The target was an internalin from Flavobacteriaceae, possibly a single domain of it. Its site comprised strands bearing aromatic and aliphatic side chains, together with neighboring loops.

Target sequence: MVIDYPLYFTPNSDGYNDTWNIYSIDTQPDAIIYIFDRYGRLLKQLNPKGKGWDGTYNGNLMPTNDYWFTVEYREPKTNERKIMKAHFTLKR

Starting nanobody, numbered sequentially rather than by an antibody scheme: DVQLVESGGGLVQAGGSLRLSCAASGFTGRVVVAYWGRQAPGKGREWVSGIIILIDFTAYASSVKGRFTISRDNAKNTLYLQMNNLKPEDTALYYCARREGGDGDTDSDPITHWGQGTQVTVSS

All structures and binding effects described here were computed, not measured.

## Mutant 1

Phenylalanine in place of Arg30 and isoleucine in place of Asp109 were modeled in the starting nanobody, the initial working design, and appeared to impair binding. The mutations removed salt bridges to target Glu72 and Lys44, respectively, a plausible cause, although the mutant could not be placed reliably.

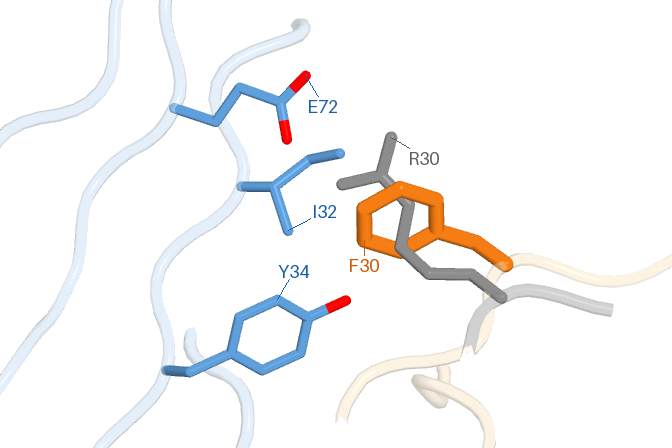
Phenylalanine in place of Arg30 near target Tyr34 and Glu72, with the old side chain gray, the new orange and target residues blue. In every panel, a dashed line is a polar contact in that particular model; the description keeps to bonds found in a majority of the models.

## Mutant 2

With tyrosine in place of Arg99 and asparagine in place of Asp107, predicted binding seemed about as strong as the working design's. Tyr99 still lay against target Leu42 but hydrogen-bonded to Gln45 instead of Leu42 and Tyr57. Asn107 lost contact with target Leu46 and Asn47. Neither mutation was kept.

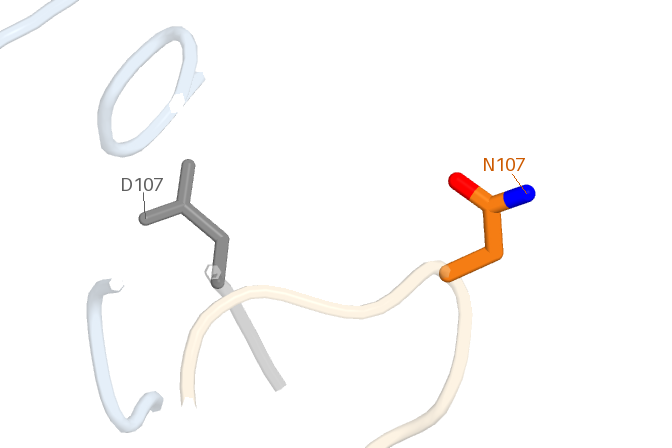
Asparagine in place of Asp107, with the earlier binder overlaid on the new pose.

## Mutant 3

Between the working design and a mutant with tyrosine in place of Asp107 and threonine in place of Ser108, neither was the better predicted binder, so the former stayed. Tyr107 hydrogen-bonded to the target's Pro29 backbone and rested against Asn47 and Pro48. This perhaps offset lost hydrogen bonds, including Ser108's to target Gln45.

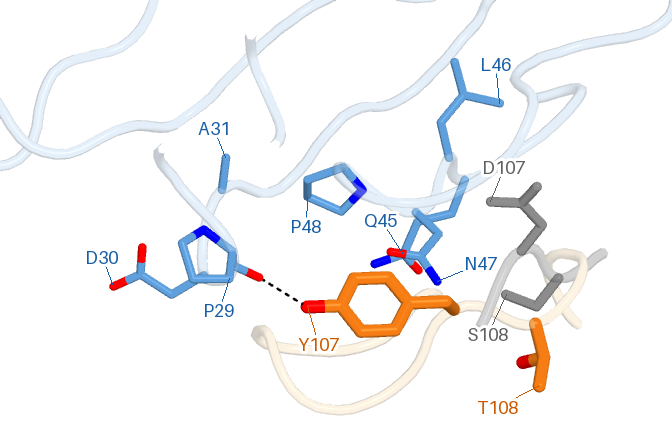
Tyr107 and Thr108 near target Pro29, Gln45, Asn47 and Pro48.

## Mutant 4

With isoleucine in place of Arg30 and glutamine in place of Phe57, predicted affinity decreased. Phe57 had only grazed target Lys85, so losing Arg30's salt bridge seemed the likelier cause, though no dependable structure emerged.

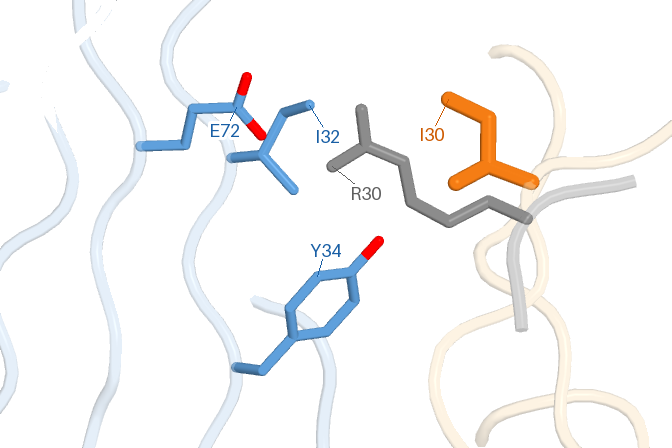
Isoleucine in place of Arg30 near target Tyr34 and Glu72.

## Mutant 5

With lysine in place of Val32 and arginine in place of Asp107, binding was expected to be far poorer. Val32 had nestled against target Tyr34, Phe36 and Leu42, a hydrophobic patch probably unsuited to a charge. Target Lys44 and Lys51 may also have repelled Arg107, but the pose was uncertain.

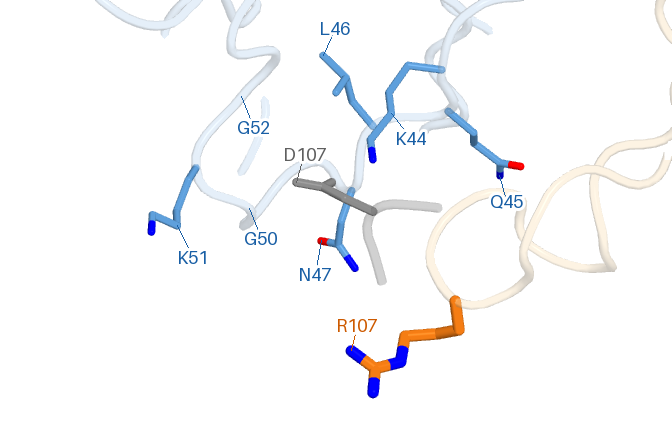
Arg107 overlaid on the earlier pose, near target Lys44, Leu46 and Lys51.

## Mutant 6

Lysine in place of Arg30 and methionine in place of Val32 were modeled and appeared to weaken binding, without a well-defined complex. Although charge was conserved, lysine may have reached target Glu72 less well, or methionine may have crowded the hydrophobic patch.

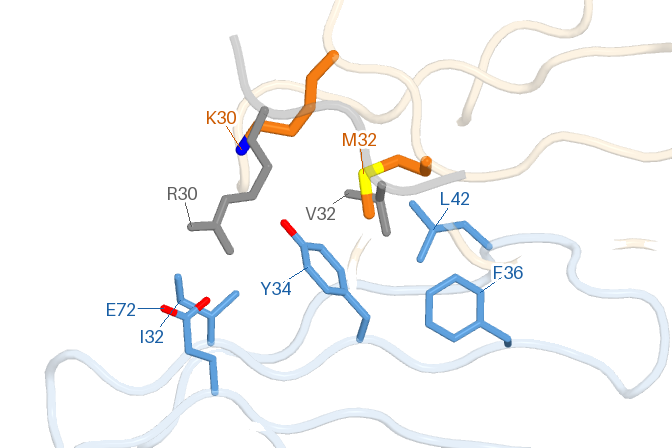
Lys30 and Met32 near target Tyr34, Phe36 and Glu72.

## Mutant 7

The mutant with methionine in place of Arg30 and leucine in place of Val32 seemed, in prediction, to bind less strongly than the working design. Its geometry was unresolved. Methionine could not form the salt bridge to target Glu72, though leucine's bulk may also have mattered.

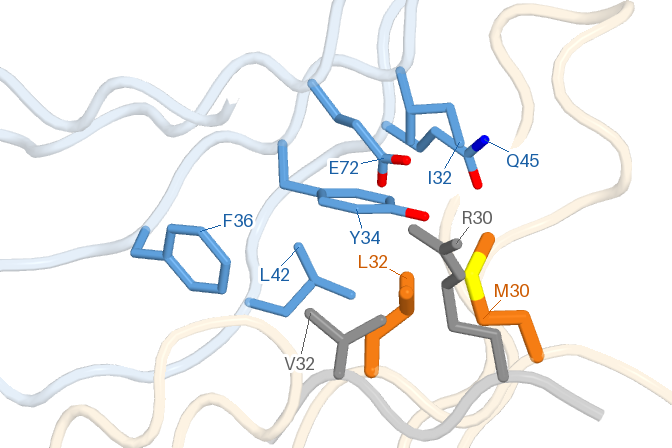
Met30 and Leu32 near target Tyr34, Phe36 and Glu72.

## Mutant 8

Given threonine in place of Asp103 and tyrosine in place of Asp107, predictions favored neither the mutant nor the working design, which was retained. Position 103 remained peripheral. Tyr107 lay against target Leu46 and Asn47, possibly compensating for hydrogen bonds lost at target Gln45 and Asn47.

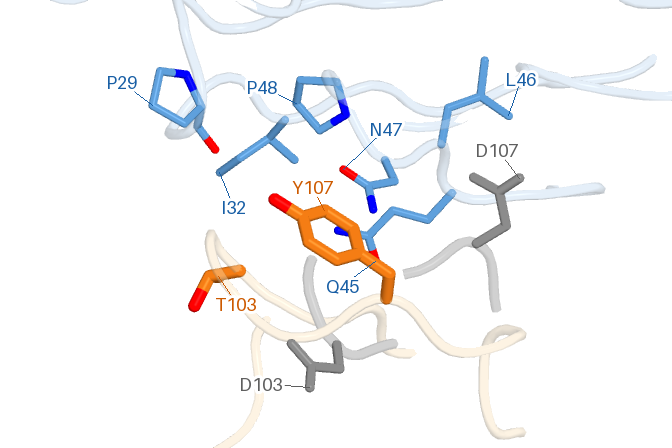
Thr103 and Tyr107 near target Gln45, Leu46 and Asn47, with the earlier binder overlaid.

## Mutant 9

With glutamine in place of Gly102 and tyrosine in place of Pro110, computed affinity fell. Gly102's backbone had hydrogen-bonded to target Gln45, while Pro110 fitted against target Leu42, Leu43 and Lys44. Glycine and proline both shape loops, so CDR3 may have been distorted, but no reliable pose showed this.

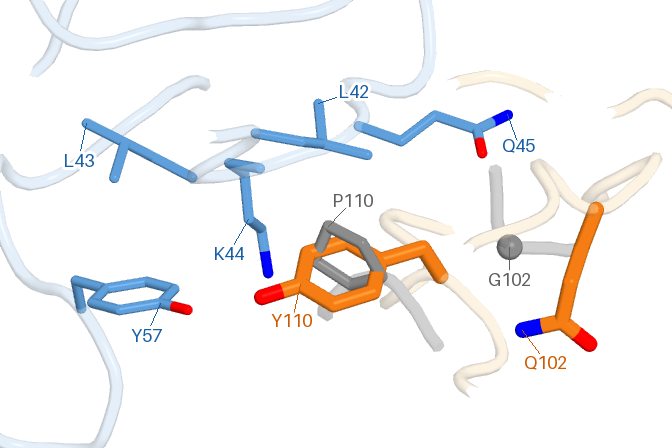
Gln102 and Tyr110 near target Leu42, Lys44 and Gln45.

## Mutant 10

With leucine in place of Ile52 and aspartate in place of Phe57, binding was predicted to be poorer. Ile52 had sat against target Phe36 and Gly40, where leucine's different branching may have fitted less well. Uncertain placement left the cause open.

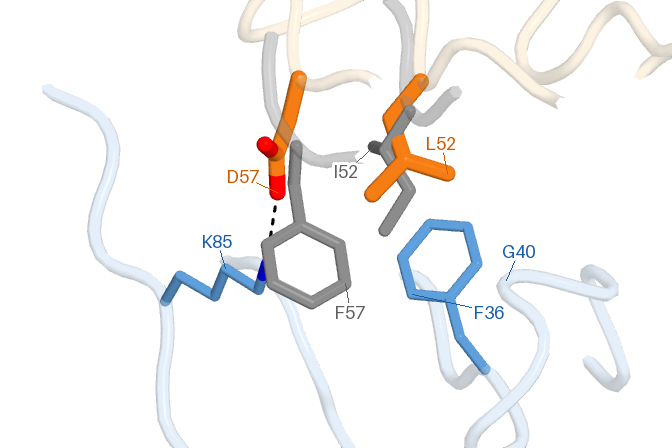
Leu52 and Asp57 near target Phe36, Gly40 and Lys85.

## Mutant 11

Glutamine in place of Arg99 and valine in place of Thr106 were modeled and appeared to enhance binding greatly. This became the working design. Gln99 preserved arginine's packing against target Leu42 and its hydrogen bond to that backbone, but released target Tyr57, which binder Pro110 now contacted. Val106, like threonine, only brushed target Gln45 and Asn47.

Removing a positive charge near target Arg41 may have helped, yet neutral Tyr99 had brought no gain in mutant 2, perhaps because it lost the backbone bond. These modest contact changes did not fully explain the gain, and neither mutation was tested alone.

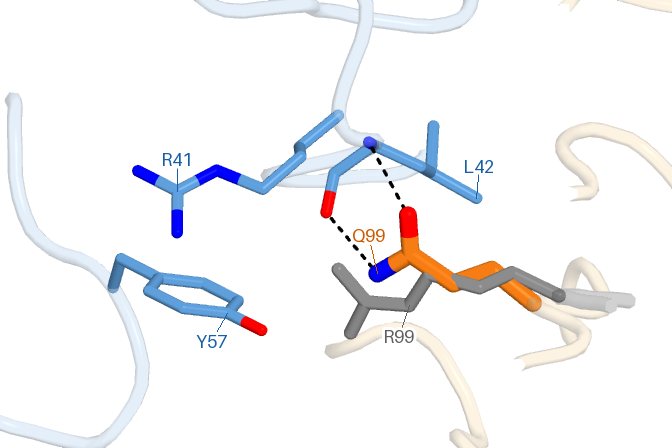
Glutamine in place of Arg99 near target Arg41, Leu42 and Tyr57.

## Mutant 12

With aspartate in place of both Val106 and Ser108, modeled binding seemed about as strong as the working design's. Both aspartates hydrogen-bonded through their backbones to target Lys44, and Asp106 also engaged the target backbone at Lys51 and Gly52. Losses at target Arg41, Gln45 and Asn47 may have canceled these gains. Neither mutation was kept.

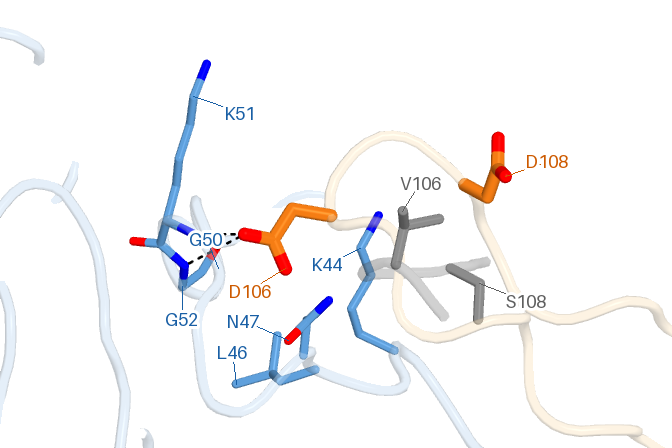
Asp106 and Asp108 near target Lys44, Lys51 and Gly52, with the earlier binder overlaid.

## Mutant 13

Of the working design and a mutant with isoleucine in place of Leu54 and aspartate in place of Phe57, the better predicted binder was the mutant, which was carried forward. Ile54 kept contact with target Ile83 and exchanged Glu72 for Tyr34 and Thr70, plausibly better neighbors for a nonpolar side chain. Asp57 turned a glancing contact with target Lys85 into a salt bridge.

Either mutation could have contributed. Asp57's presence here suggested that Leu52 had been the liability in mutant 10, although the backgrounds differed.

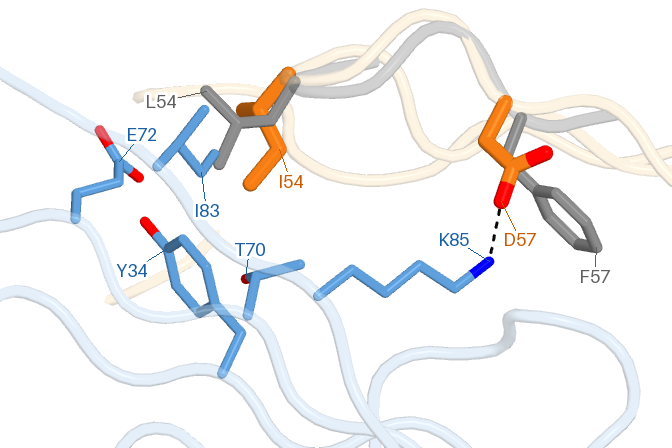
Ile54 and Asp57 near target Tyr34, Thr70, Ile83 and Lys85.

## Mutant 14

With glutamate in place of Arg30 and glutamine in place of Gly102, predicted affinity decreased. Arg30 had hydrogen-bonded to target Tyr34 and paired with Glu72, whereas Glu30 put a like charge beside that acid. Gln102 retained the backbone bond to target Gln45, making charge reversal the likelier cause.

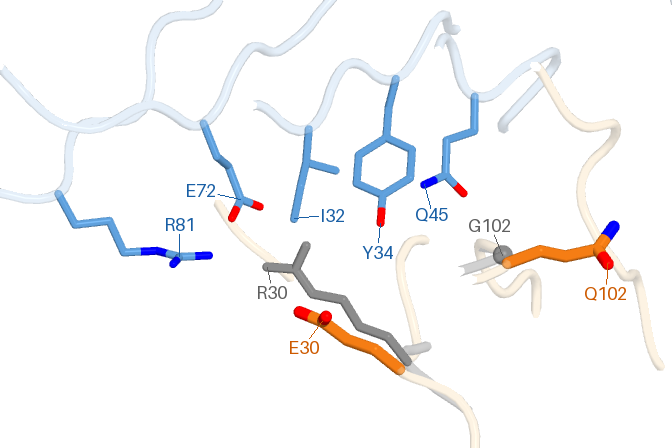
Glu30 and Gln102 near target Tyr34, Gln45 and Glu72.

## Mutant 15

With isoleucine in place of Val32 and tyrosine in place of Asp105, binding was expected to be comparable, and the working design stayed. Isoleucine, beta-branched like valine, covered the same hydrophobic patch. Position 105 bonded to target Asn47 through its backbone, which probably explained its tolerance.

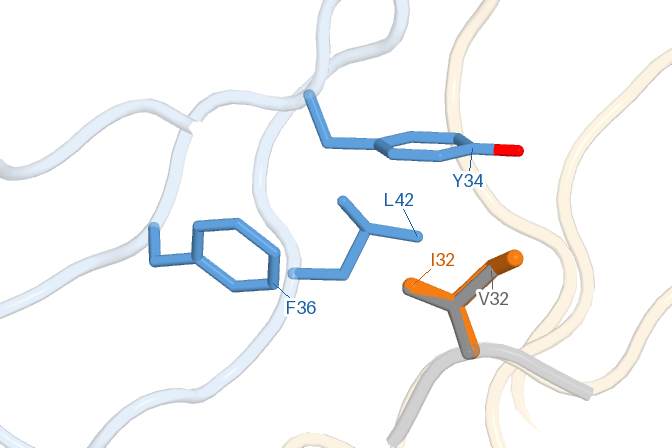
Isoleucine in place of Val32 near target Tyr34, Phe36 and Leu42.

## Mutant 16

Arginine in place of Gly101 and lysine in place of Asp107 were modeled and appeared to impair binding severely. Arg101 pressed against target Tyr34 and Gln45, which glycine had scarcely reached, but Lys107 left target Leu46 and Asn47. Binder Gly102, Gly104 and Asp105 lost their backbone bonds to target Gln45 and Asn47. Added bulk, or positive charge near target lysines, may have displaced the loop.

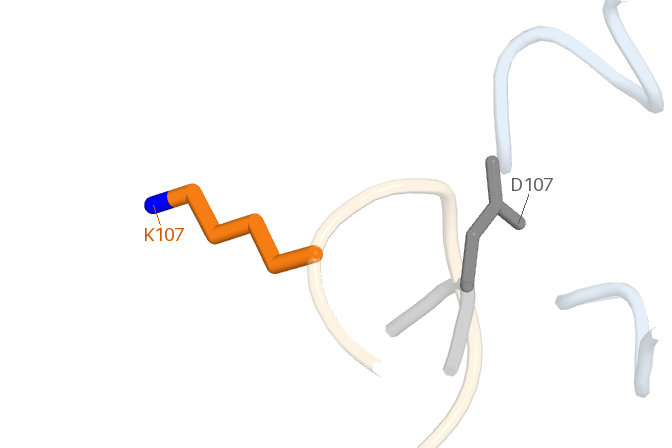
Lysine in place of Asp107, with the earlier binder overlaid on the new pose.

## Final design

Mutant 13 was best overall, carrying Ile54, Asp57, Gln99 and Val106. It was predicted to bind far better than the starting nanobody, with a confidently modeled interface.

Final sequence: DVQLVESGGGLVQAGGSLRLSCAASGFTGRVVVAYWGRQAPGKGREWVSGIIIIIDDTAYASSVKGRFTISRDNAKNTLYLQMNNLKPEDTALYYCARQEGGDGDVDSDPITHWGQGTQVTVSS

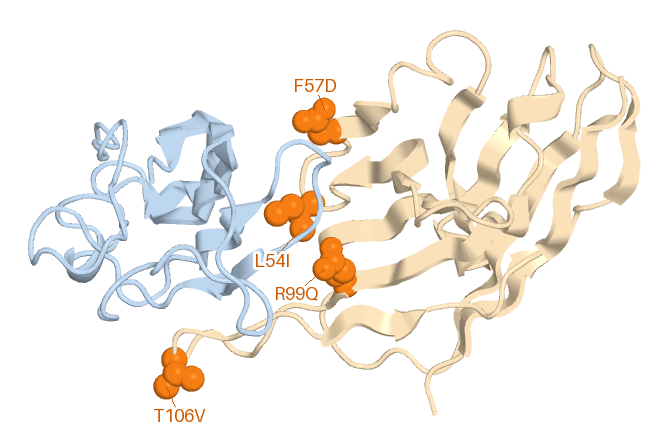
The final complex, with the target pale blue, the binder pale orange and mutated side chains as orange spheres.

## What the target favored

The predictions favored beta-branched hydrophobic side chains over the target's Tyr34, Phe36, Leu42 and Ile83: valine or isoleucine at binder position 32, and isoleucine at 52 and 54. Around these, they favored complementary charges, with binder Arg30, Asp57 and Asp109 facing target Glu72, Lys85 and Lys44. In CDR3, they favored neutral Gln99 (introduced with Val106) and Pro110 against target Leu42, and a glycine-rich backbone able to hydrogen-bond to target Gln45 and Asn47. Binder positions 103, 105, 106 and 108 tolerated change.

Because mutations came in pairs, individual liabilities remained inferences. The predictions argued against replacing binder Arg30, Ile52 or Pro110, against lysine, methionine or leucine at 32, and against arginine at 101 or positive charge at 107.